# A minibinder against antibiotic biosynthesis monooxygenase

The target was an antibiotic biosynthesis monooxygenase from Pseudomonadota.

Target sequence: MPFNSITRLRLRSLFTLPAFARETRAIAAQAAAAEGFLGGAVLAEGWMVFWTRTVWESEAAMKAFRDSDAHRASMPKLLDWCSEAMVAHWQGEPESDWSNIHERMTREGRKSNVRRPSRAHEQRSLAPMRRWSPEQPIAAAK

Starting minibinder: QKKKLSKLSKKMIKILSEEFPGVDVESGWREALEELDDDDDDDDTAIRILRVLWTAIRILFGYPIDESFLKRLLQ

Predicted structure:
């Protein structure tokens, strides 16, 4: 059964967005080349919130990518730029509708540690979804 | 109450919005201004915001970084 991972990150400062975007694109490229990656997408929700969905052949494949040296080097930097961070996982059918992904994150999401959390992060509160750009797909290299 | 945008800021928002249709450039511009909390909305502030937003949009959409467009915009 496919294994699904979604993330939601909110930046603290718009002036770190170029660096954040570079790291996000680098991680997405690494995921595209990872063993067991089946596909995904990144969505910008306004200027400050970024969603990722990824689909993997197995939980073990996702964990191997998550625990890779490249991902471990990037993720602390990404989280240091953020005031909110949430993740959720499930086994089974992928979800590609961002409204359904938002609902699942609200229901099942777990906070990641961020250095300077906002009040919303501390309260595990998600704003209603807003969108201004199309998703950017992450195609599996194979 | 919305902060008034300088003439240069309005020009840059218009040009950037035309280059990247579908991007809400003005909202990002206003967020950047509020973050700076600067009483002087001068040309240096507008150029700083332009560079940040232009660079971020290009990276997010996978466009190459082409400084020639930015240089023409600042003339």
């Amino acid at each position: 059964m496919p294994f699904n991972s979604i993330t939601r990150l909110r930046l603290r400062s718009l002036f770190t967005l170029p660096a954040f975007a570079r790291e996000t694109r680098a991680i997405a490229a690494q995921a595209a080349a990872a063993e067991g990656f089946l596909g995904g997408a990144v969505l910008a929700e306004g200027w400050m919130v970024f969603w990722t969905r990824t689909v993997w052949e197995s939980e073990a494949a996702m964990k191997a990518f998550r625990d890779s040296d490249a991902h471990r080097a990037s993720m602390p930097k990404l989280l240091d730029w953020c005031s909110e961070a949430m993740v959720a996982h499930w086994q089974g059918e992928p979800e590609s509708d961002w409204s359904n992904i938002h609902e699942r994150m609200t229901r099942e999401g777990r906070k990641s540690n961020v250095r300077r959390p906002s009040r919303a992060h501390e309260q595990r509160s998600l704003a209603p979804m807003r969108r201004w750009s199309p998703e950017q797909p992450i195609a599996a290299a194979k | 109450q919305k902060k008034k945008l300088s003439k240069l800021s309005k020009k840059m928002i218009k040009i950037l919005s035309e280059e990247f249709p579908g991007v809400d450039v003005e909202s990002g511009w206003r967020e950047a201004l509020e973050e700076l909390d600067d009483d002087d909305d001068d040309d240096d502030t507008a150029i700083r915001i332009l560079r940040v937003l232009w660079t971020a949009i290009r990276i997010l959409f996978g466009y190459p970084i082409d400084e020639s467009f930015l240089k023409r915009l600042l003339q």

All structures and binding outcomes here came from prediction, not from experiment.

## Helix 3 and the target's helical face

Round 1 introduced p.Ala32Leu and p.Glu34Ala in binder helix 2 and p.Leu60Phe in helix 3, and predicted binding fell sharply. Phe60 kept leucine's contacts with target Ala21 and Phe50 and added Leu17, Phe20 and Thr24, but binder Arg48 and Leu53 lost target Phe15 and Leu14, respectively. The parent sequence, meaning the best design so far, stayed unchanged.

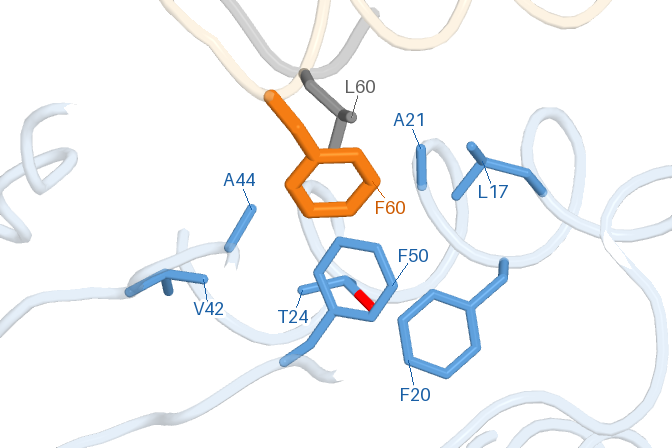
Mutation p.Leu60Phe near target Leu17, Phe20, Ala21 and Phe50, with the old side chain gray, the new one orange and target residues blue. In every panel, a dashed line is a polar contact in that particular model; the text counts only contacts that most of the models share.

When p.Leu36Ile, p.Arg48Leu, p.Leu53Ile and p.Ile59Asn were modeled in round 2, the complex was greatly destabilized. No reliable placement emerged. The replaced residues had covered target Leu14, Phe15, Trp47 and the helix from Pro18 to Arg25, so several nonpolar contacts were at stake together.

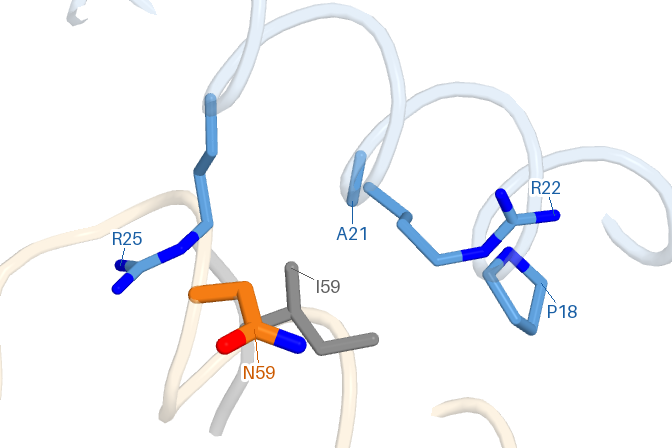
Mutation p.Ile59Asn beside target Pro18, Ala21, Arg22 and Arg25.

Against the parent sequence, round 3's p.Ser27Glu, p.Glu31Met, p.Glu34Ala and p.Ile59Thr likely tied on binding. In helix 2, Glu27 traded a hydrogen bond to target Trp47 for packing and a salt bridge with Arg130. The smaller Thr59 gave up target Pro18, and binder Phe61 left target Trp132 and Ser133, possibly offsetting that gain. Nothing was carried forward.

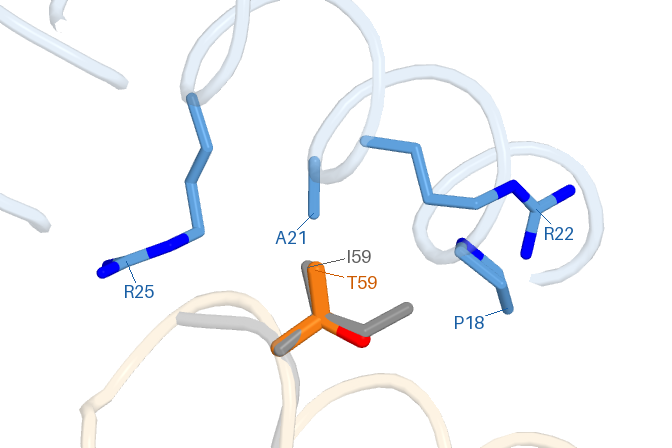
Mutation p.Ile59Thr beside target Pro18, Ala21, Arg22 and Arg25.

Round 4 modeled p.Gly28Ala, p.Ile59Asp and p.Leu60Phe, which appeared to impair binding severely. Asp59 paired with target Arg25 but surrendered packing against Pro18 and Arg22, while Phe60 again lay against target Leu17 and Phe20. A salt bridge may have been poor compensation for nonpolar coverage.

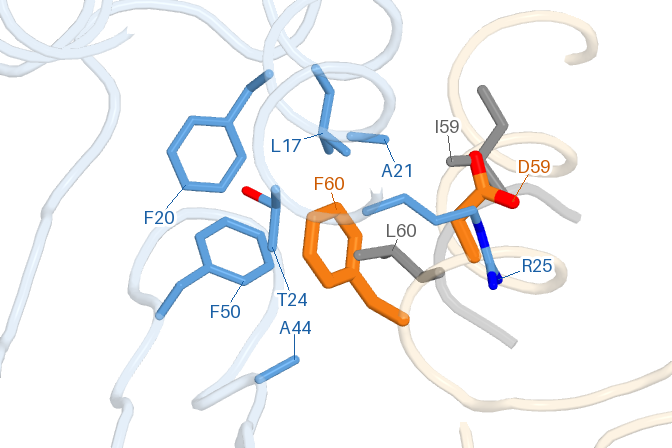
Mutations p.Leu60Phe and p.Ile59Asp near target Phe20, Ala21, Arg25 and Phe50.

## The binder's loop and the surfaces around target Trp47

The computed outcome of p.Asp24Glu, p.Gly28His, p.Ile49Phe and p.Leu60Lys in round 5 was a large loss of binding. The complex could not be placed with confidence. Lysine put a charge where leucine had met target Ala21 and Phe50, a plausible but unisolated cause.

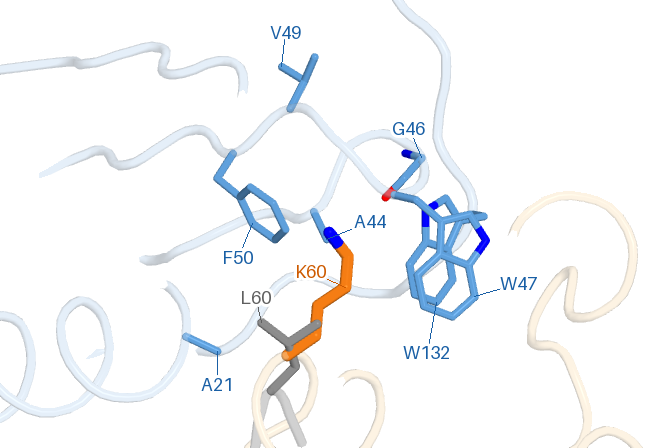
Mutation p.Leu60Lys, overlaid on the parent's pose, near target Ala21, Ala44 and Phe50.

For round 6's p.Asp24Gln, p.Glu35Ile, p.Leu36Phe and p.Ile59Leu, the predicted change in binding was a steep decrease. No dependable pose was found. In helix 2, Glu35 had hydrogen-bonded to target Ser13 and the Leu14 backbone, which an isoleucine side chain could not do.

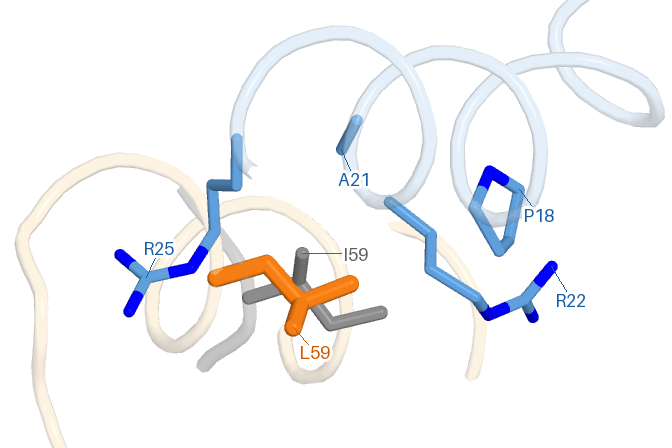
Mutation p.Ile59Leu beside target Pro18, Ala21, Arg22 and Arg25.

When round 7 modeled p.Val23Phe, p.Ala56Asn and p.Phe61Tyr, the complex was destabilized. Asn56, in helix 3, gained a hydrogen bond to the target's Leu14 backbone. However, Phe23 in the loop and Tyr61 both lost target Trp132, and binder Val52 lost target Pro18, suggesting that the larger side chains fitted less well.

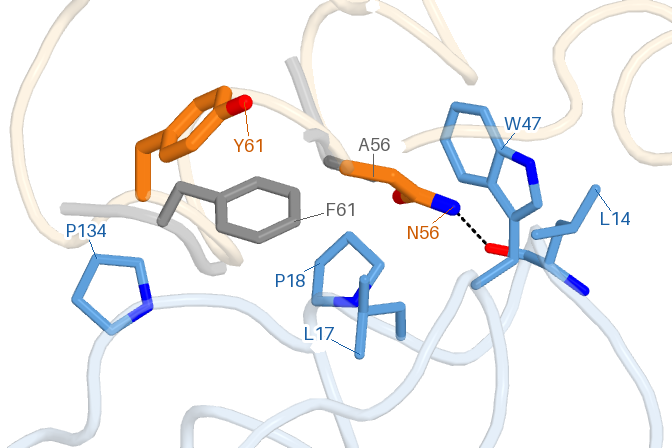
Mutations p.Phe61Tyr and p.Ala56Asn, with the old binder overlaid on the new pose, near target Leu14, Leu17 and Pro134.

Against the parent sequence, p.Asp24Phe, p.Leu36Ile, p.Ala56Val and p.Ile59Ala in round 8 likely lost heavily on binding. The pose was uncertain. Valine may have crowded target Leu17, while alanine offered little to replace isoleucine's coverage of target Pro18 to Arg25.

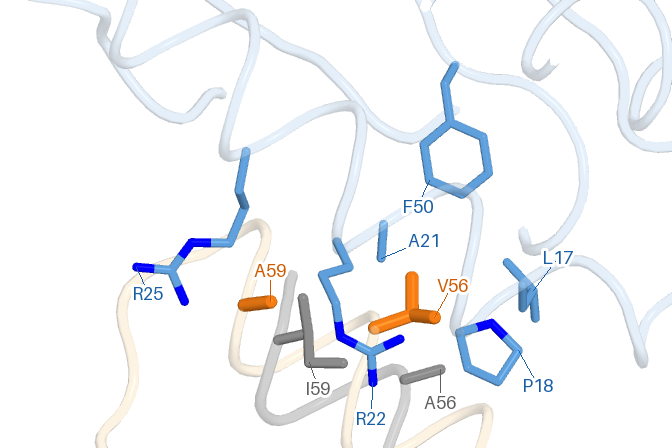
Mutations p.Ile59Ala and p.Ala56Val near target Leu17, Pro18, Ala21 and Arg25.

Round 9 modeled p.Asp24Gln, p.Ile57Leu and p.Leu60Phe, which appeared to enhance binding. Gln24 lost the salt bridge to target Arg130 but kept its backbone hydrogen bond to Trp47, and Leu57 still rested on that tryptophan. Phe60 now met target strand residues Ala44, Phe50 and Gln136, and its backbone hydrogen-bonded to Arg25. This seating differed from rounds 1 and 4, so the ring's value probably depended on its neighbors. All three mutations entered the parent sequence.

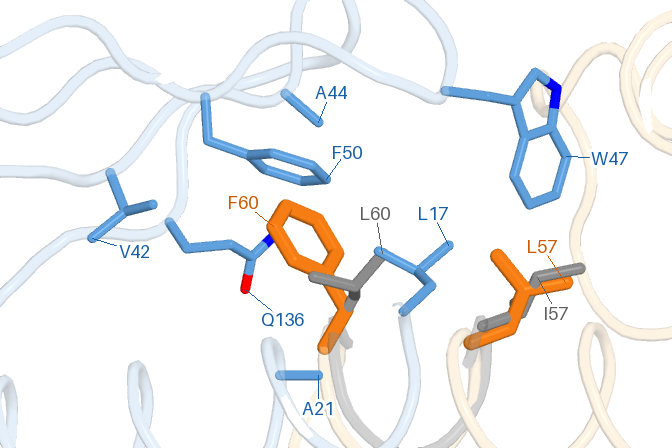
Mutations p.Leu60Phe and p.Ile57Leu near target Ala44, Trp47, Phe50 and Gln136.

The predicted outcome of round 10's p.Ser27Ile, p.Glu31Trp and p.Leu53Phe was a major loss of binding. Trp31 reached target Gly46 and Trp47, and Phe53 kept leucine's partners, but binder positions 24 and 27 both lost their hydrogen bonds to Trp47. Added bulk may have disturbed this polar edge.

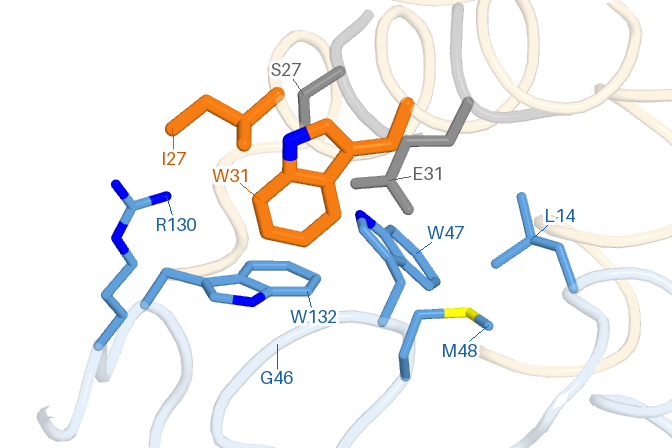
Mutations p.Glu31Trp and p.Ser27Ile near target Gly46, Trp47 and Met48.

## Helix 3 along target Leu14 to Arg25

With p.Val52Leu, p.Thr55Val and p.Ile59Glu in round 11, predicted binding dropped sharply. Leu52 and Val55 retained their partners, and Glu59 formed a salt bridge with target Arg22. Yet the binder shifted, and its residues 24 and 27 lost their hydrogen bonds to target Trp47. As in round 4, an acid at 59 found an arginine without rescuing the design.

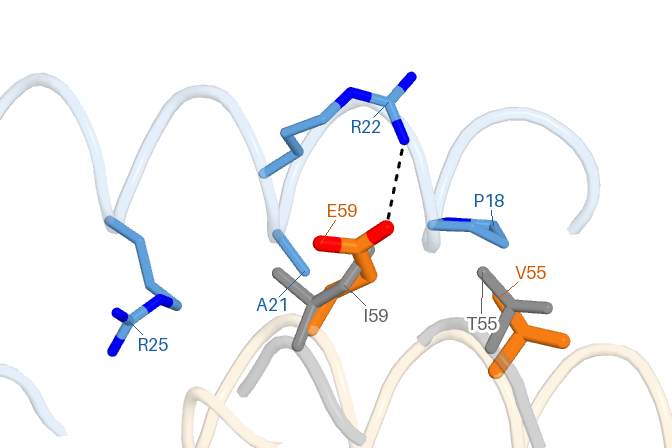
Mutations p.Ile59Glu and p.Thr55Val beside target Pro18, Arg22 and Arg25.

When p.Ser27Glu, p.Val52Thr and p.Ala56Gly were modeled in round 12, the complex was essentially unaffected. Glu27 bridged to target Arg130, and Thr52, shaped like valine, kept target Leu14, Phe15 and Pro18. Gly56 lacked the methyl group that had met target Leu17 and Pro18, perhaps canceling a gain. The parent sequence was retained.

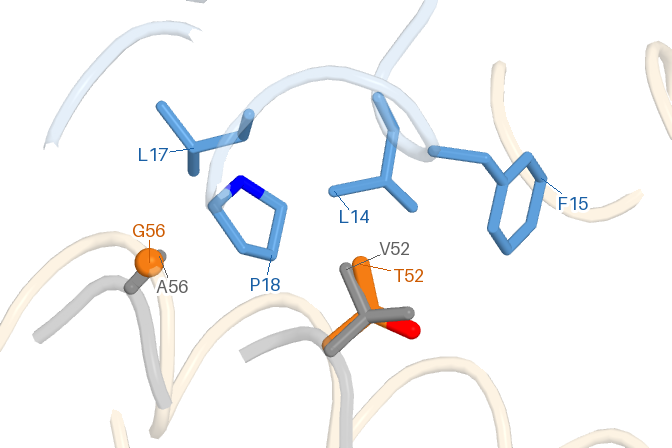
Mutations p.Val52Thr and p.Ala56Gly beside target Leu14, Phe15, Leu17 and Pro18.

Against the parent sequence, round 13's p.Glu35Val, p.Leu53Lys, p.Ala56Trp and p.Ile59Met likely lost badly on binding. No credible pose resulted. The set removed the hydrogen-bonding side chain at 35, introduced charge beside target Leu14 and Trp47, and put a large ring in an alanine's space; any could have contributed.

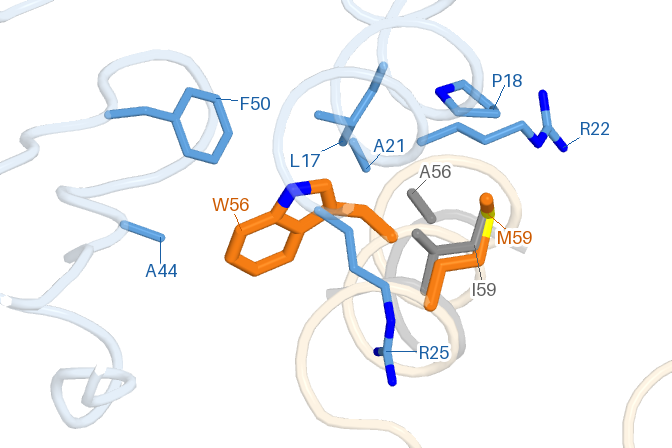
Mutations p.Ile59Met and p.Ala56Trp near target Leu17, Pro18, Ala21 and Arg22.

Round 14 modeled p.Ile49Val, p.Val52Ala, p.Ile59Val and p.Phe61Leu, which appeared to impair binding greatly. The binder's position was unresolved. All four helix 3 side chains shrank, which may have left too little surface against the target, notably where Val52 had spanned target Leu14, Phe15 and Pro18.

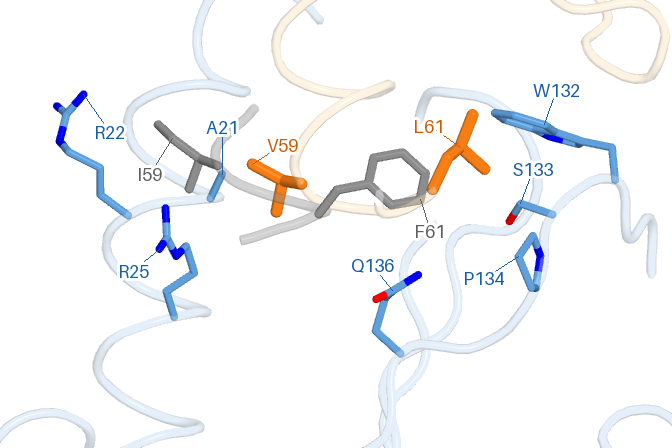
Mutations p.Ile59Val and p.Phe61Leu near target Ala21, Arg22, Arg25 and Gln136.

## The end of helix 3 and the target's strands

The computed outcome of p.Leu53Val, p.Ala56Ser, p.Phe61Tyr and p.Gly62Met in round 15 was a loss of binding. Tyr61 gained a hydrogen bond to the target's Pro134 backbone, while Met62, in the following loop, only grazed target Arg25. Val53 lost target Leu14 and Ser56 lost target Pro18, so weaker packing probably outweighed the new bond.

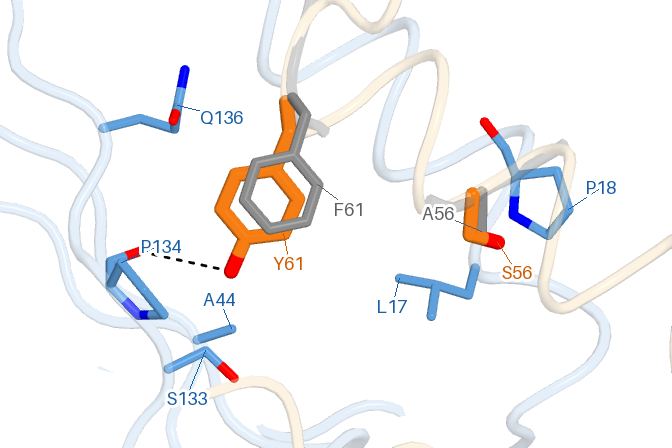
Mutations p.Ala56Ser and p.Phe61Tyr near target Leu17, Pro18, Pro134 and Gln136.

For round 16's p.Leu53Trp, p.Phe60Tyr and p.Gly62Gln, the predicted change in binding was a large decrease. No trustworthy pose was obtained. Tryptophan may have overfilled the space by target Leu14 and Trp47, or tyrosine's hydroxyl may have suited target Ala44 and Phe50 poorly.

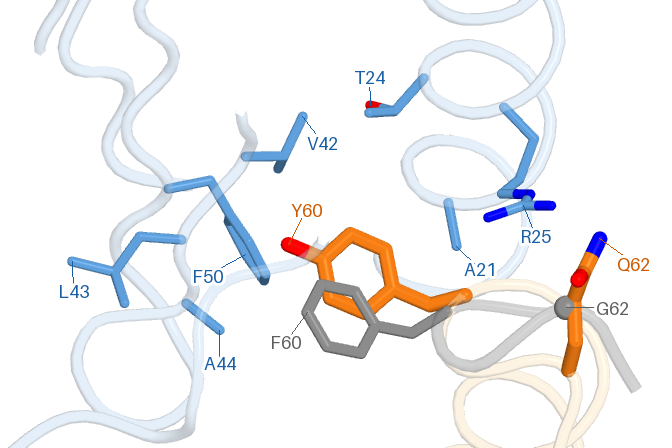
Mutations p.Phe60Tyr and p.Gly62Gln near target Arg25, Ala44 and Phe50.

## Helix 2 and the flanking contacts

When round 17 modeled p.Gln24Asp, p.Val52Thr and p.Ile65Asp, the complex was strongly destabilized. Asp24 and Thr52 preserved their contacts, and loop position 65 had no lasting target partner before or after. Elsewhere, helix 2 lost hydrogen bonds to target Ser13 and Trp47. Local contacts did not explain this, though Asp65 might have unsettled the binder's own fold.

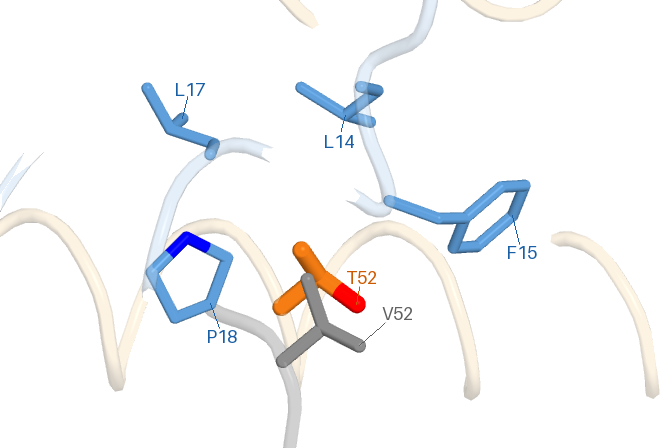
Mutation p.Val52Thr beside target Leu14, Phe15, Leu17 and Pro18.

Against the parent sequence, p.Val25Ile, p.Glu35Ala, p.Leu36Val and p.Leu57Val in round 18 likely lost on binding by a wide margin. Ile25 and Val57 touched target Trp47, and Val36 kept target Phe15. Ala35, however, forfeited the hydrogen bonds to target Ser13 and Leu14, probably loosening helix 2.

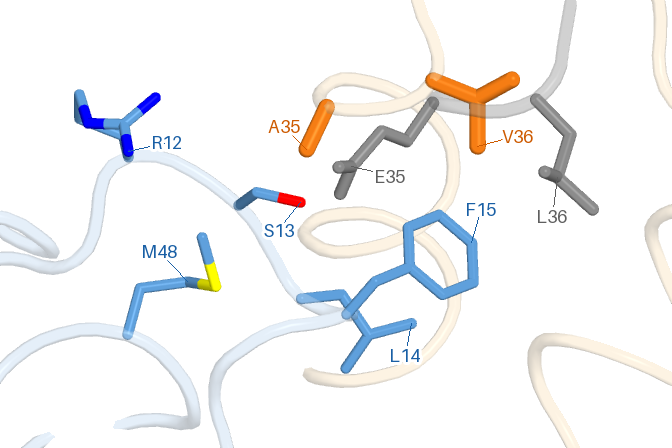
Mutations p.Glu35Ala and p.Leu36Val beside target Ser13, Leu14 and Phe15.

Round 19 modeled p.Gln24Asp, p.Ser27Glu, p.Val52Thr and p.Ile59Val, which appeared to enhance binding. Glu27 lay against target Trp47 and paired with Arg130, while Asp24 and Thr52 kept their contacts. Val59 met target Ala21 and Arg22, with a backbone hydrogen bond to Arg25, and binder Val23 regained target Trp132. Glu27 had also appeared in two ties, so the gain was credited to the combination. All four mutations were kept.

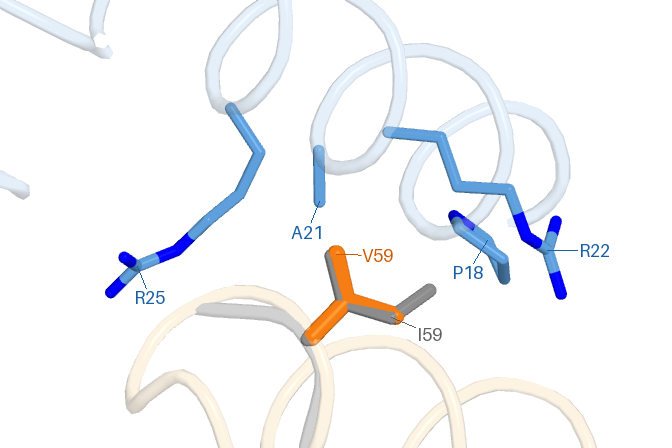
Mutation p.Ile59Val beside target Pro18, Ala21, Arg22 and Arg25.

## What the target favored

The round 19 design was the best overall, with a confidently modeled interface and better predicted binding than the start. Its net mutations were p.Ser27Glu, p.Val52Thr, p.Ile57Leu, p.Ile59Val and p.Leu60Phe.

Final minibinder: QKKKLSKLSKKMIKILSEEFPGVDVEEGWREALEELDDDDDDDDTAIRILRTLWTALRVFFGYPIDESFLKRLLQ

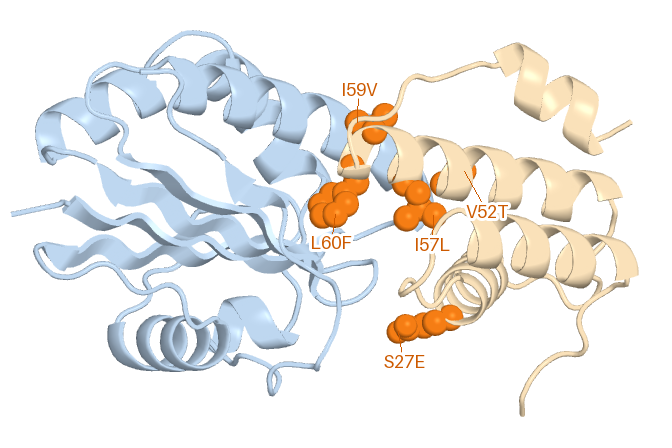
The whole final complex, with the target pale blue, the binder pale orange and side chains differing from the start as orange spheres.

The predictions favored a closely fitted, largely nonpolar helix 3: valine or threonine at 52 over target Leu14, Phe15 and Pro18, alanine at 56 against Leu17, and leucines at 53 and 57 against Trp47. A compact branched residue at 59 suited target Ala21 and Arg22, and Phe60 fared best seated on target Ala44, Phe50 and Gln136, with binder Phe61 alongside. Binder Ala32, Leu36, Arg48 and Ile49 covered target Phe15.

At the edges, the models favored Glu35 hydrogen-bonding to target Ser13 and Leu14, Glu27 pairing with target Arg130, and a backbone hydrogen bond from position 24 to target Trp47. They disfavored designs that replaced Glu35 or Leu53, enlarged Ala56, or put charge at 59 or 60, although every mutation was tested in combination and none was isolated as the cause.